Client: The target is a bacterial nucleoside 2-deoxyribosyltransferase.

Target sequence: MKRKIYLATSWKNEEQPLLVNILREENHEVYDFRHPSATNNGFRWTDVSKNYKEWTPAEYTFALSDPIAQRGFGYDKAGLDWCDTCVLLLPCGRSAHLEAGYARGKGKELFILLREQGFEPELMYLFANSIVTTIENLVKVLG

Starting minibinder: SRELLERILRITIRHLEGAIQILQDPNVDYDDGEAPGPGAQGIARVARYSELIVDLRRKIRAL

Backbone model:
């Protein structure tokens, strides 16, 4: 079964490029947020401001109007709307969880891949169609 | 299944081999001279990936 997968995880998750490769080798289309297009290498807050870590909530809220932030969000939103399947790869942060929740709320299938590093229980993962702990089992449930 | 697991392990090996080639290529040039994020060293990554490849090949042989 060929799926259109939105792969949601953190920039810090070193397994992301490997998982993109595995899913594509298994004949799926994959949205890679690190490379949304040939000319786009992903969104970074430093593209908006060198001092983003020091923002107040008001400064952050205003910064969301920046064309760079709007464009970055637009690519990810289009990927989420395009997909039929979201894969949430742990560990990851708040953004990936919001993406998973949005996809599931829009009626897309959601699969969660848990890893032992940094694991903490989370009740809301019950939104997922399946929760797996190995890449082999992820590939199986996606097929 | 044994066949699926072997395929995943072989894809993982190819991925790690490619990552090692990039880390060791003196002609690879990035516009940004500094990698973001703390503490990664290319030499340590090459060593870690090489050990992982050996372990993965051993696991395939044991299937």
């Amino acid at each position: 079964m060929k799926r259109k997968i939105y792969l949601a995880t953190s920039w810090k998750n070193e397994e992301q490029p490997l998982l993109v490769n595995i899913l594509r080798e298994e004949n799926h289309e994959v949205y890679d947020f690190r490379h949304p297009s040939a000319t786009n290498n992903g969104f970074r807050w430093t593209d908006v401001s060198k001092n983003y870590k020091e923002w107040t909530p008001a400064e952050y809220t205003f910064a969301l109007s920046d064309p760079i932030a709007q464009r970055g969000f637009g690519y990810d939103k289009a990927g989420l709307d395009w997909c039929d399947t979201c894969v949430l790869l742990l560990p990851c942060g708040r953004s990936a969880h919001l993406e998973a929740g949005y996809a599931r709320g829009k009626g897309k299938e959601l699969f969660i891949l848990l890893r032992e590093q940094g694991f903490e229980p989370e009740l809301m993962y019950l939104f997922a169609n399946s929760i797996v702990t190995t890449i082999e089992n992820l590939v199986k449930v996606l097929g | 299944s044994r066949e699926l697991l072997e395929r995943i392990l072989r894809i993982t090996i190819r991925h790690l081999e490619g990552a090692i080639q990039i880390l060791q290529d003196p002609n690879v040039d990035y516009d940004d001279g500094e990698a973001p994020g703390p503490g990664a060293q290319g030499i340590a990554r090459v060593a870690r990936y090489s050990e992982l490849i050996v372990d993965l090949r051993r696991k395939i042989r044991a299937l």

Consultant: All structures here are computed rather than measured, as is every verdict on whether binding rises, falls or holds.

Client: What does I11L+R48Y do to the starting template?

Consultant: Predicted affinity decreases. Binder Ile11, in the first helix, rests against target Ile22 and Glu25, while Arg48, in the second, only grazes target Glu14. The variant has no reliable pose, and neither substitution can be blamed individually.

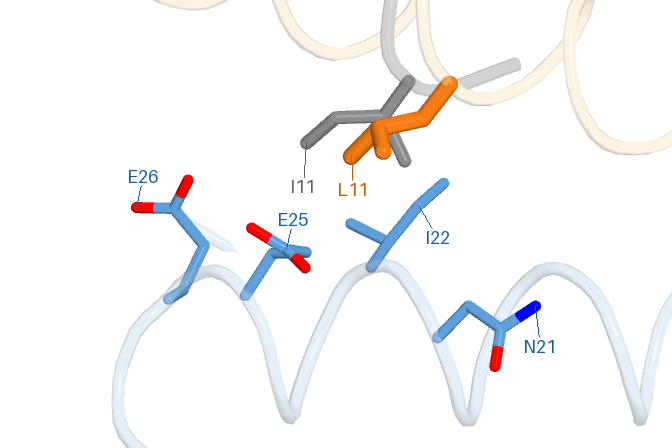
I11L near target Ile22 and Glu25, with the old side chain gray, the new one orange and target residues blue, as in all close-ups. The close-ups each come from a single predicted structure, whose polar contacts are dashed; the text follows the consensus of the predictions, so the two can differ.

Client: And I11A+R14E?

Consultant: It ranks worse, with its placement uncertain. Alanine offers target Ile22 less surface, and binder position 14, in the same helix, turns negative beside target Glu25. Either could contribute.

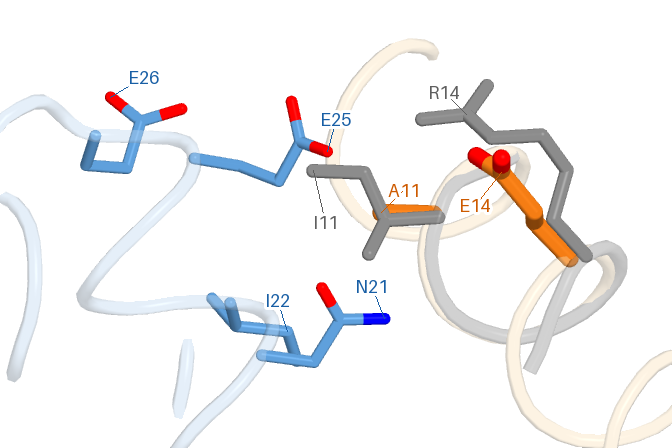
I11A+R14E laid onto the template's pose, near target Ile22, Glu25 and Glu26.

Client: How does I8R+H15V fare?

Consultant: It is inferior by the score and cannot be docked confidently. In the first helix, binder Ile8 lies against target Ile135 and Glu136, and His15 against target Pro17 and Leu18. Adding charge at one partly nonpolar contact and shrinking the other may both cost packing.

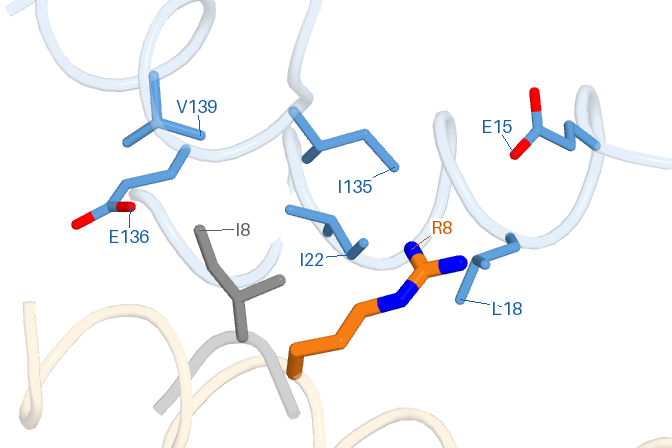
I8R laid onto the template's pose, near target Ile22, Ile135 and Glu136.

Client: What about I11V alone?

Consultant: That is computed to be unfavorable, with no dependable pose. Valine is just one carbon smaller, so the binder may need isoleucine's full reach toward target Ile22 and Glu25.

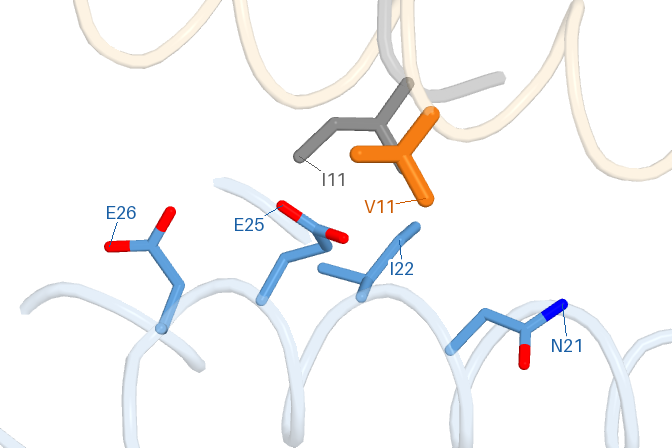
I11V beside target Asn21, Ile22 and Glu25.

Client: What happens with S1F+H15Y?

Consultant: The pair is predicted to be harmful, and the pose is unresolved. The binder's terminal Ser1 hydrogen-bonds to target Glu136 through backbone, which phenylalanine could in principle preserve. Tyrosine might fit less well than His15 against target Pro17 and Leu18, but the effects are inseparable.

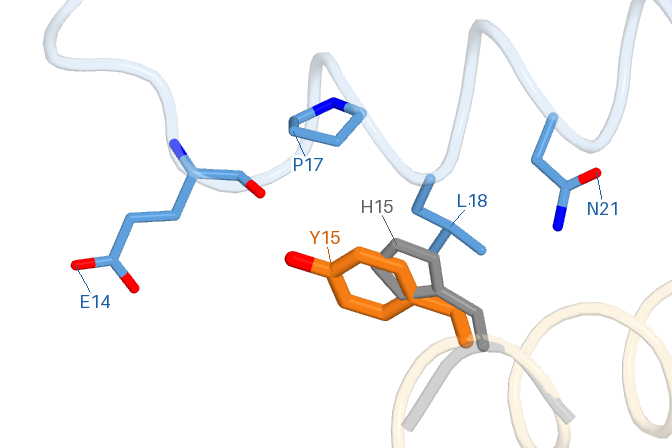
H15Y laid onto the template's pose, near target Pro17 and Leu18.

Client: And T12I+R14M?

Consultant: Predicted affinity falls, without a trustworthy pose. Binder Thr12, in the first helix, touches target Leu18, seemingly a good partner for isoleucine, and Arg14 only brushes target Glu25. These contacts don't explain the result.

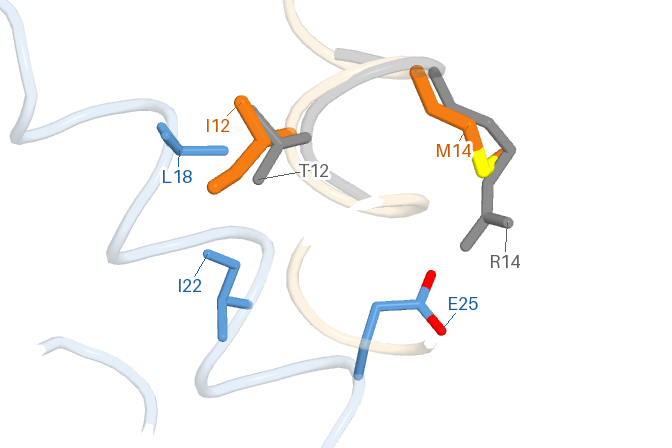
T12I+R14M laid onto the template's pose, near target Leu18, Ile22 and Glu25.

Client: What does I8H give?

Consultant: It ranks better and becomes the template. Binder His8 keeps contact with target Ile135, adds Ile22 and hydrogen-bonds to Glu136, so a ring that both packs and bonds may suit this mixed surface. The pose also shifts. Binder Arg7 gains a salt bridge to target Glu25, and binder Ile11 trades that glutamate for target Asn21. The binder's Ser1 loses its hydrogen bond, and its Leu4 leaves target Lys140.

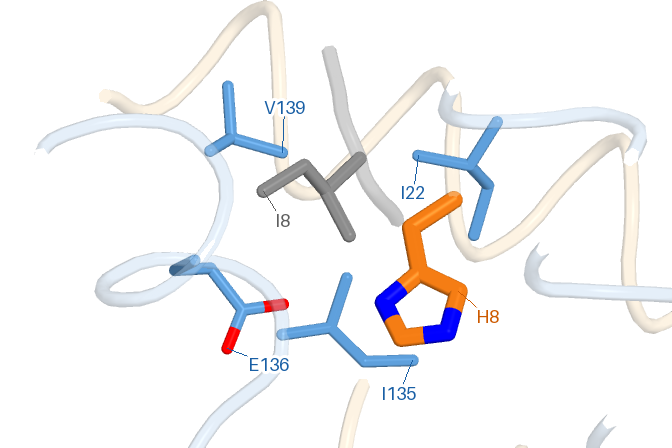
I8H among target Ile22, Ile135 and Glu136.

Client: How about L5I on that template?

Consultant: Predicted affinity decreases sharply, and no clear pose emerges. Binder Leu5, early in the first helix, lies against target Glu136. Branching nearer the backbone may disturb the fit or the helix, though one contact hardly explains so large a loss.

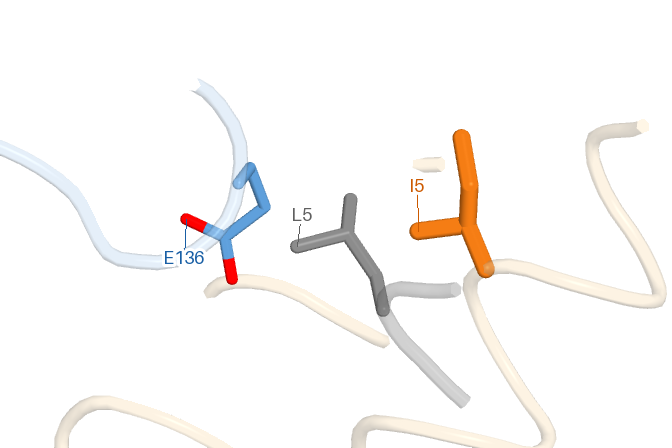
L5I laid onto the template's pose, beside target Glu136.

Client: And Y49N?

Consultant: It is far inferior by the score, with no convincing placement. From the second helix, binder Tyr49 packs against target Glu14 and Leu18 and hydrogen-bonds to the Glu14 backbone. Asparagine is probably too short to do both jobs.

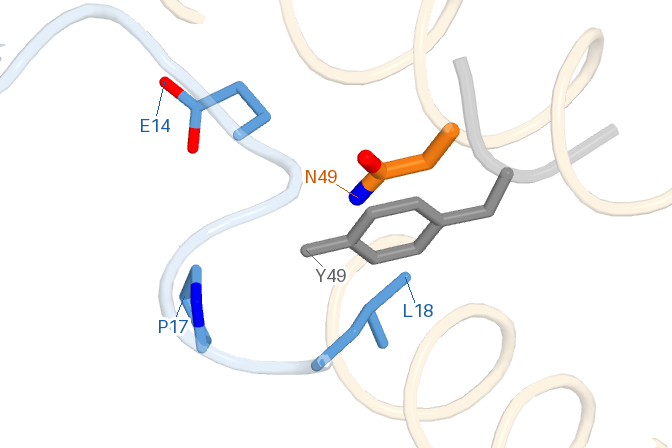
Y49N laid onto the template's pose, near target Glu14 and Leu18.

Client: What comes of R7D?

Consultant: It is computed to be unfavorable, and its pose is uncertain. Binder Arg7, in the first helix, forms salt bridges with target Glu25 and Glu26. Aspartate would replace that attraction with likely repulsion.

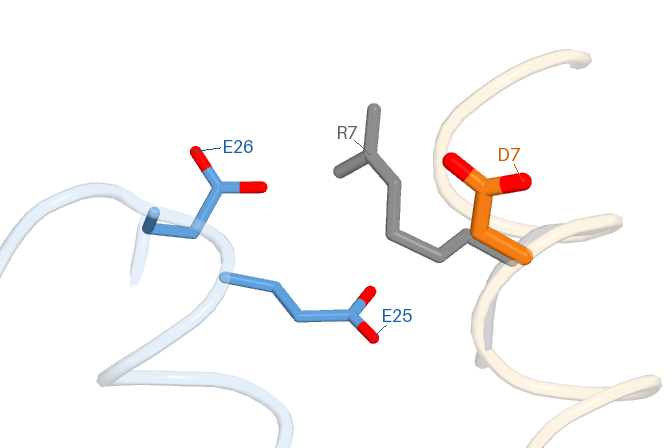
R7D laid onto the template's pose, near target Glu25 and Glu26.

Client: Where does Q41L land?

Consultant: It ranks worse and lacks a reliable pose. Binder Gln41, in the second helix, only skims target Trp11 and Glu14. Leucine may suit this partly polar spot less well, but such light contacts say little.

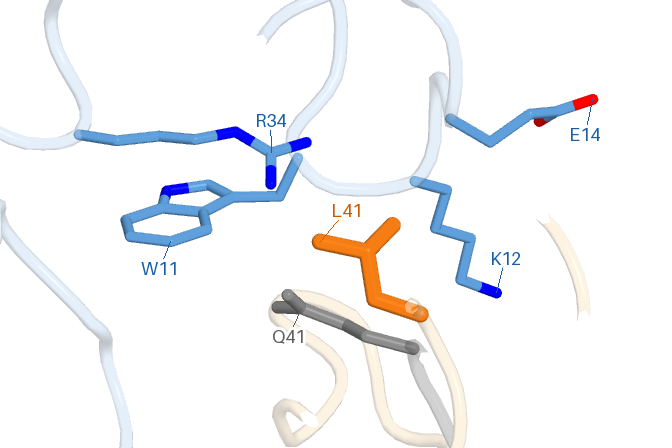
Q41L near target Trp11 and Glu14.

Client: And Q41R+R48E+L52E?

Consultant: The combination is predicted to be very harmful, leaving the pose undetermined. In this template, binder Arg48 makes a salt bridge with target Glu15 despite target Arg115 nearby, and Leu52, a turn further along, rests on that same glutamate. Two new acids there plausibly repel it, although Q41R may contribute too.

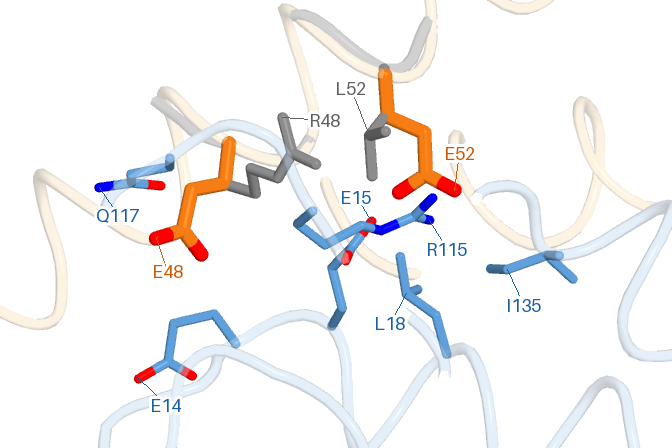
R48E+L52E laid onto the template's pose, near target Glu15 and Arg115.

Client: What about G33P+A35R+L52I?

Consultant: Predicted affinity increases greatly, making this the template. In the binder's loop, Gly33 scarcely meets target Lys12 and Lys53, whereas Pro33 sits against target Thr46 and makes a backbone hydrogen bond with Lys53. Binder Arg35 keeps alanine's contacts with target Trp11 and Arg44, despite the latter's like charge, and adds a hydrogen bond to the target's Phe43 backbone. Binder Ile52 touches target Glu15 as leucine does.

Elsewhere, binder Asp32 gains a salt bridge to target Arg44. Binder His8 leaves target Ile135 and bonds to Glu26, while target Glu25 exchanges binder Arg7 for Ile11. A stiffer, better anchored loop may explain the gain, but no substitution is isolated.

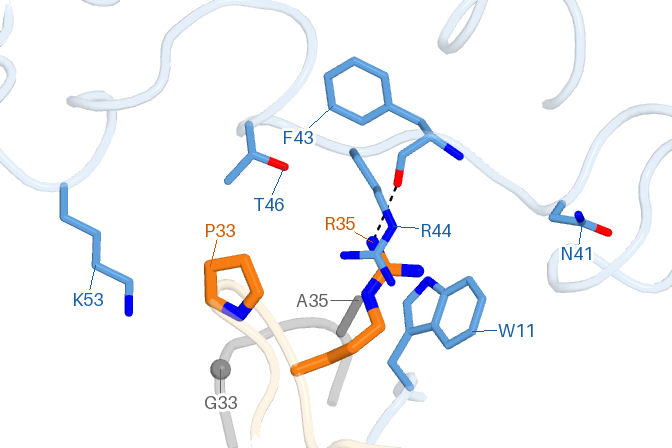
G33P+A35R near target Trp11, Phe43, Arg44, Thr46 and Lys53.

Client: How does I43A do?

Consultant: It ranks far worse, with no credible pose. Binder Ile43, in the second helix, has no lasting target contact, so the interface offers no explanation. It may support the binder's own fold.

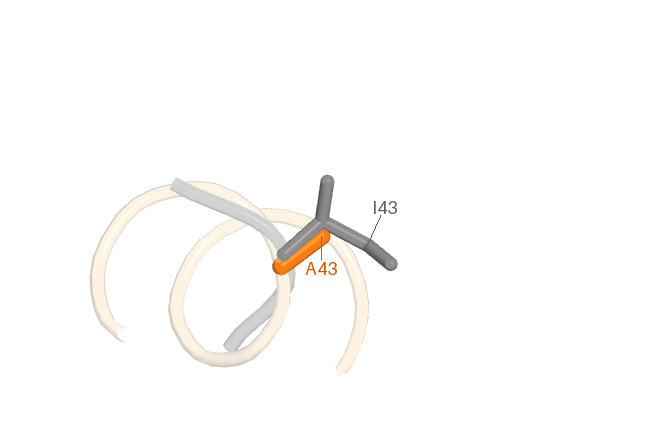
I43A, with no target residue close enough to be drawn.

Client: And H8I+A47R?

Consultant: It is superior by the score and becomes the template. Binder position 8 gives up its hydrogen bond to target Glu26, but isoleucine keeps Ile22 and adds Ile135 and Glu136. Binder Lys59 loses packing against target Glu136. Position 47, in the binder's second helix, makes no steady contact before or after. Since histidine is favored in the earlier round, the preference at position 8 may depend on the pose, or A47R may supply the gain indirectly.

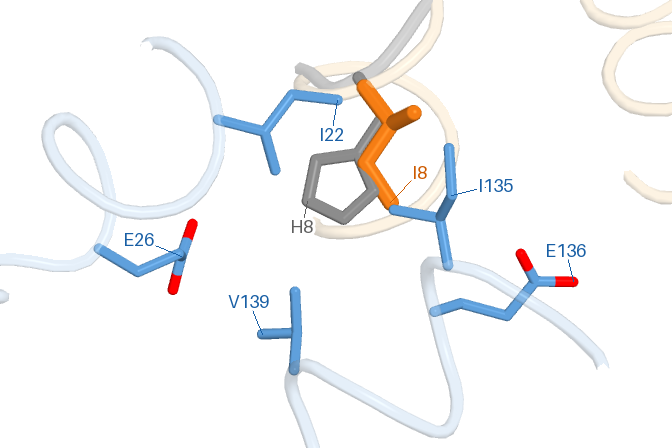
H8I among target Ile22, Glu26, Ile135 and Glu136.

Client: What does E34N do?

Consultant: Predicted affinity decreases. In the binder's loop, Glu34 lies against target Arg44, Trp45 and Tyr52, and hydrogen-bonds to the backbones of Trp45 and Thr46 and to the Thr46 side chain. The shorter, neutral asparagine engages only Thr46. The binder also loses Asp32's salt bridge, Pro33's packing and Arg35's hydrogen bond, suggesting that glutamate anchors the whole loop.

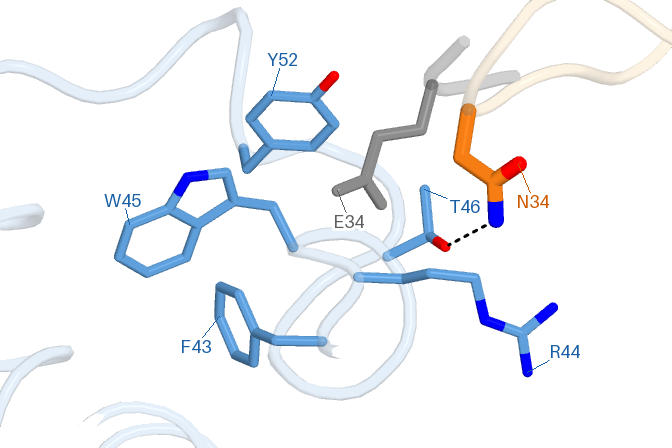
E34N near target Arg44, Trp45, Thr46 and Tyr52.

Client: Which design is best overall?

Consultant: The template carrying G33P+A35R+A47R+L52I, with Ile8 restored, ranks far better than the start and has a confidently predicted interface.

Its sequence is: SRELLERILRITIRHLEGAIQILQDPNVDYDDPERPGPGAQGIARVRRYSEIIVDLRRKIRAL

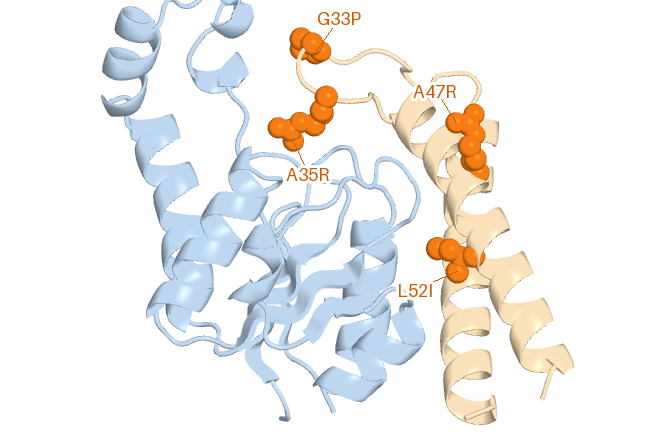
The final complex, with the target pale blue, the binder pale orange and side chains that differ from the start as orange spheres.

Client: So what does this target want from a binder?

Consultant: The predictions favor three contact regions. On the binder's first helix, they favor Leu5 against target Glu136, Ile11 against target Ile22, and positive Arg7 toward target Glu26. Position 8 takes isoleucine or histidine, depending on context.

In the binder's loop, they favor long, acidic Glu34 reaching the backbone of target Trp45 and Thr46. Pro33 and Arg35 flank it, though their support comes only from a combined substitution.

On the binder's second helix, they favor Tyr49 for both packing and hydrogen bonding at target Glu14, with Arg45 and Arg48 pairing with target Glu14 and Glu15. They disfavor acids facing the target's glutamates, isoleucine at binder position 5, leucine at 41, and shorter side chains at 11, 34, 49 and even 43, which makes no steady target contact.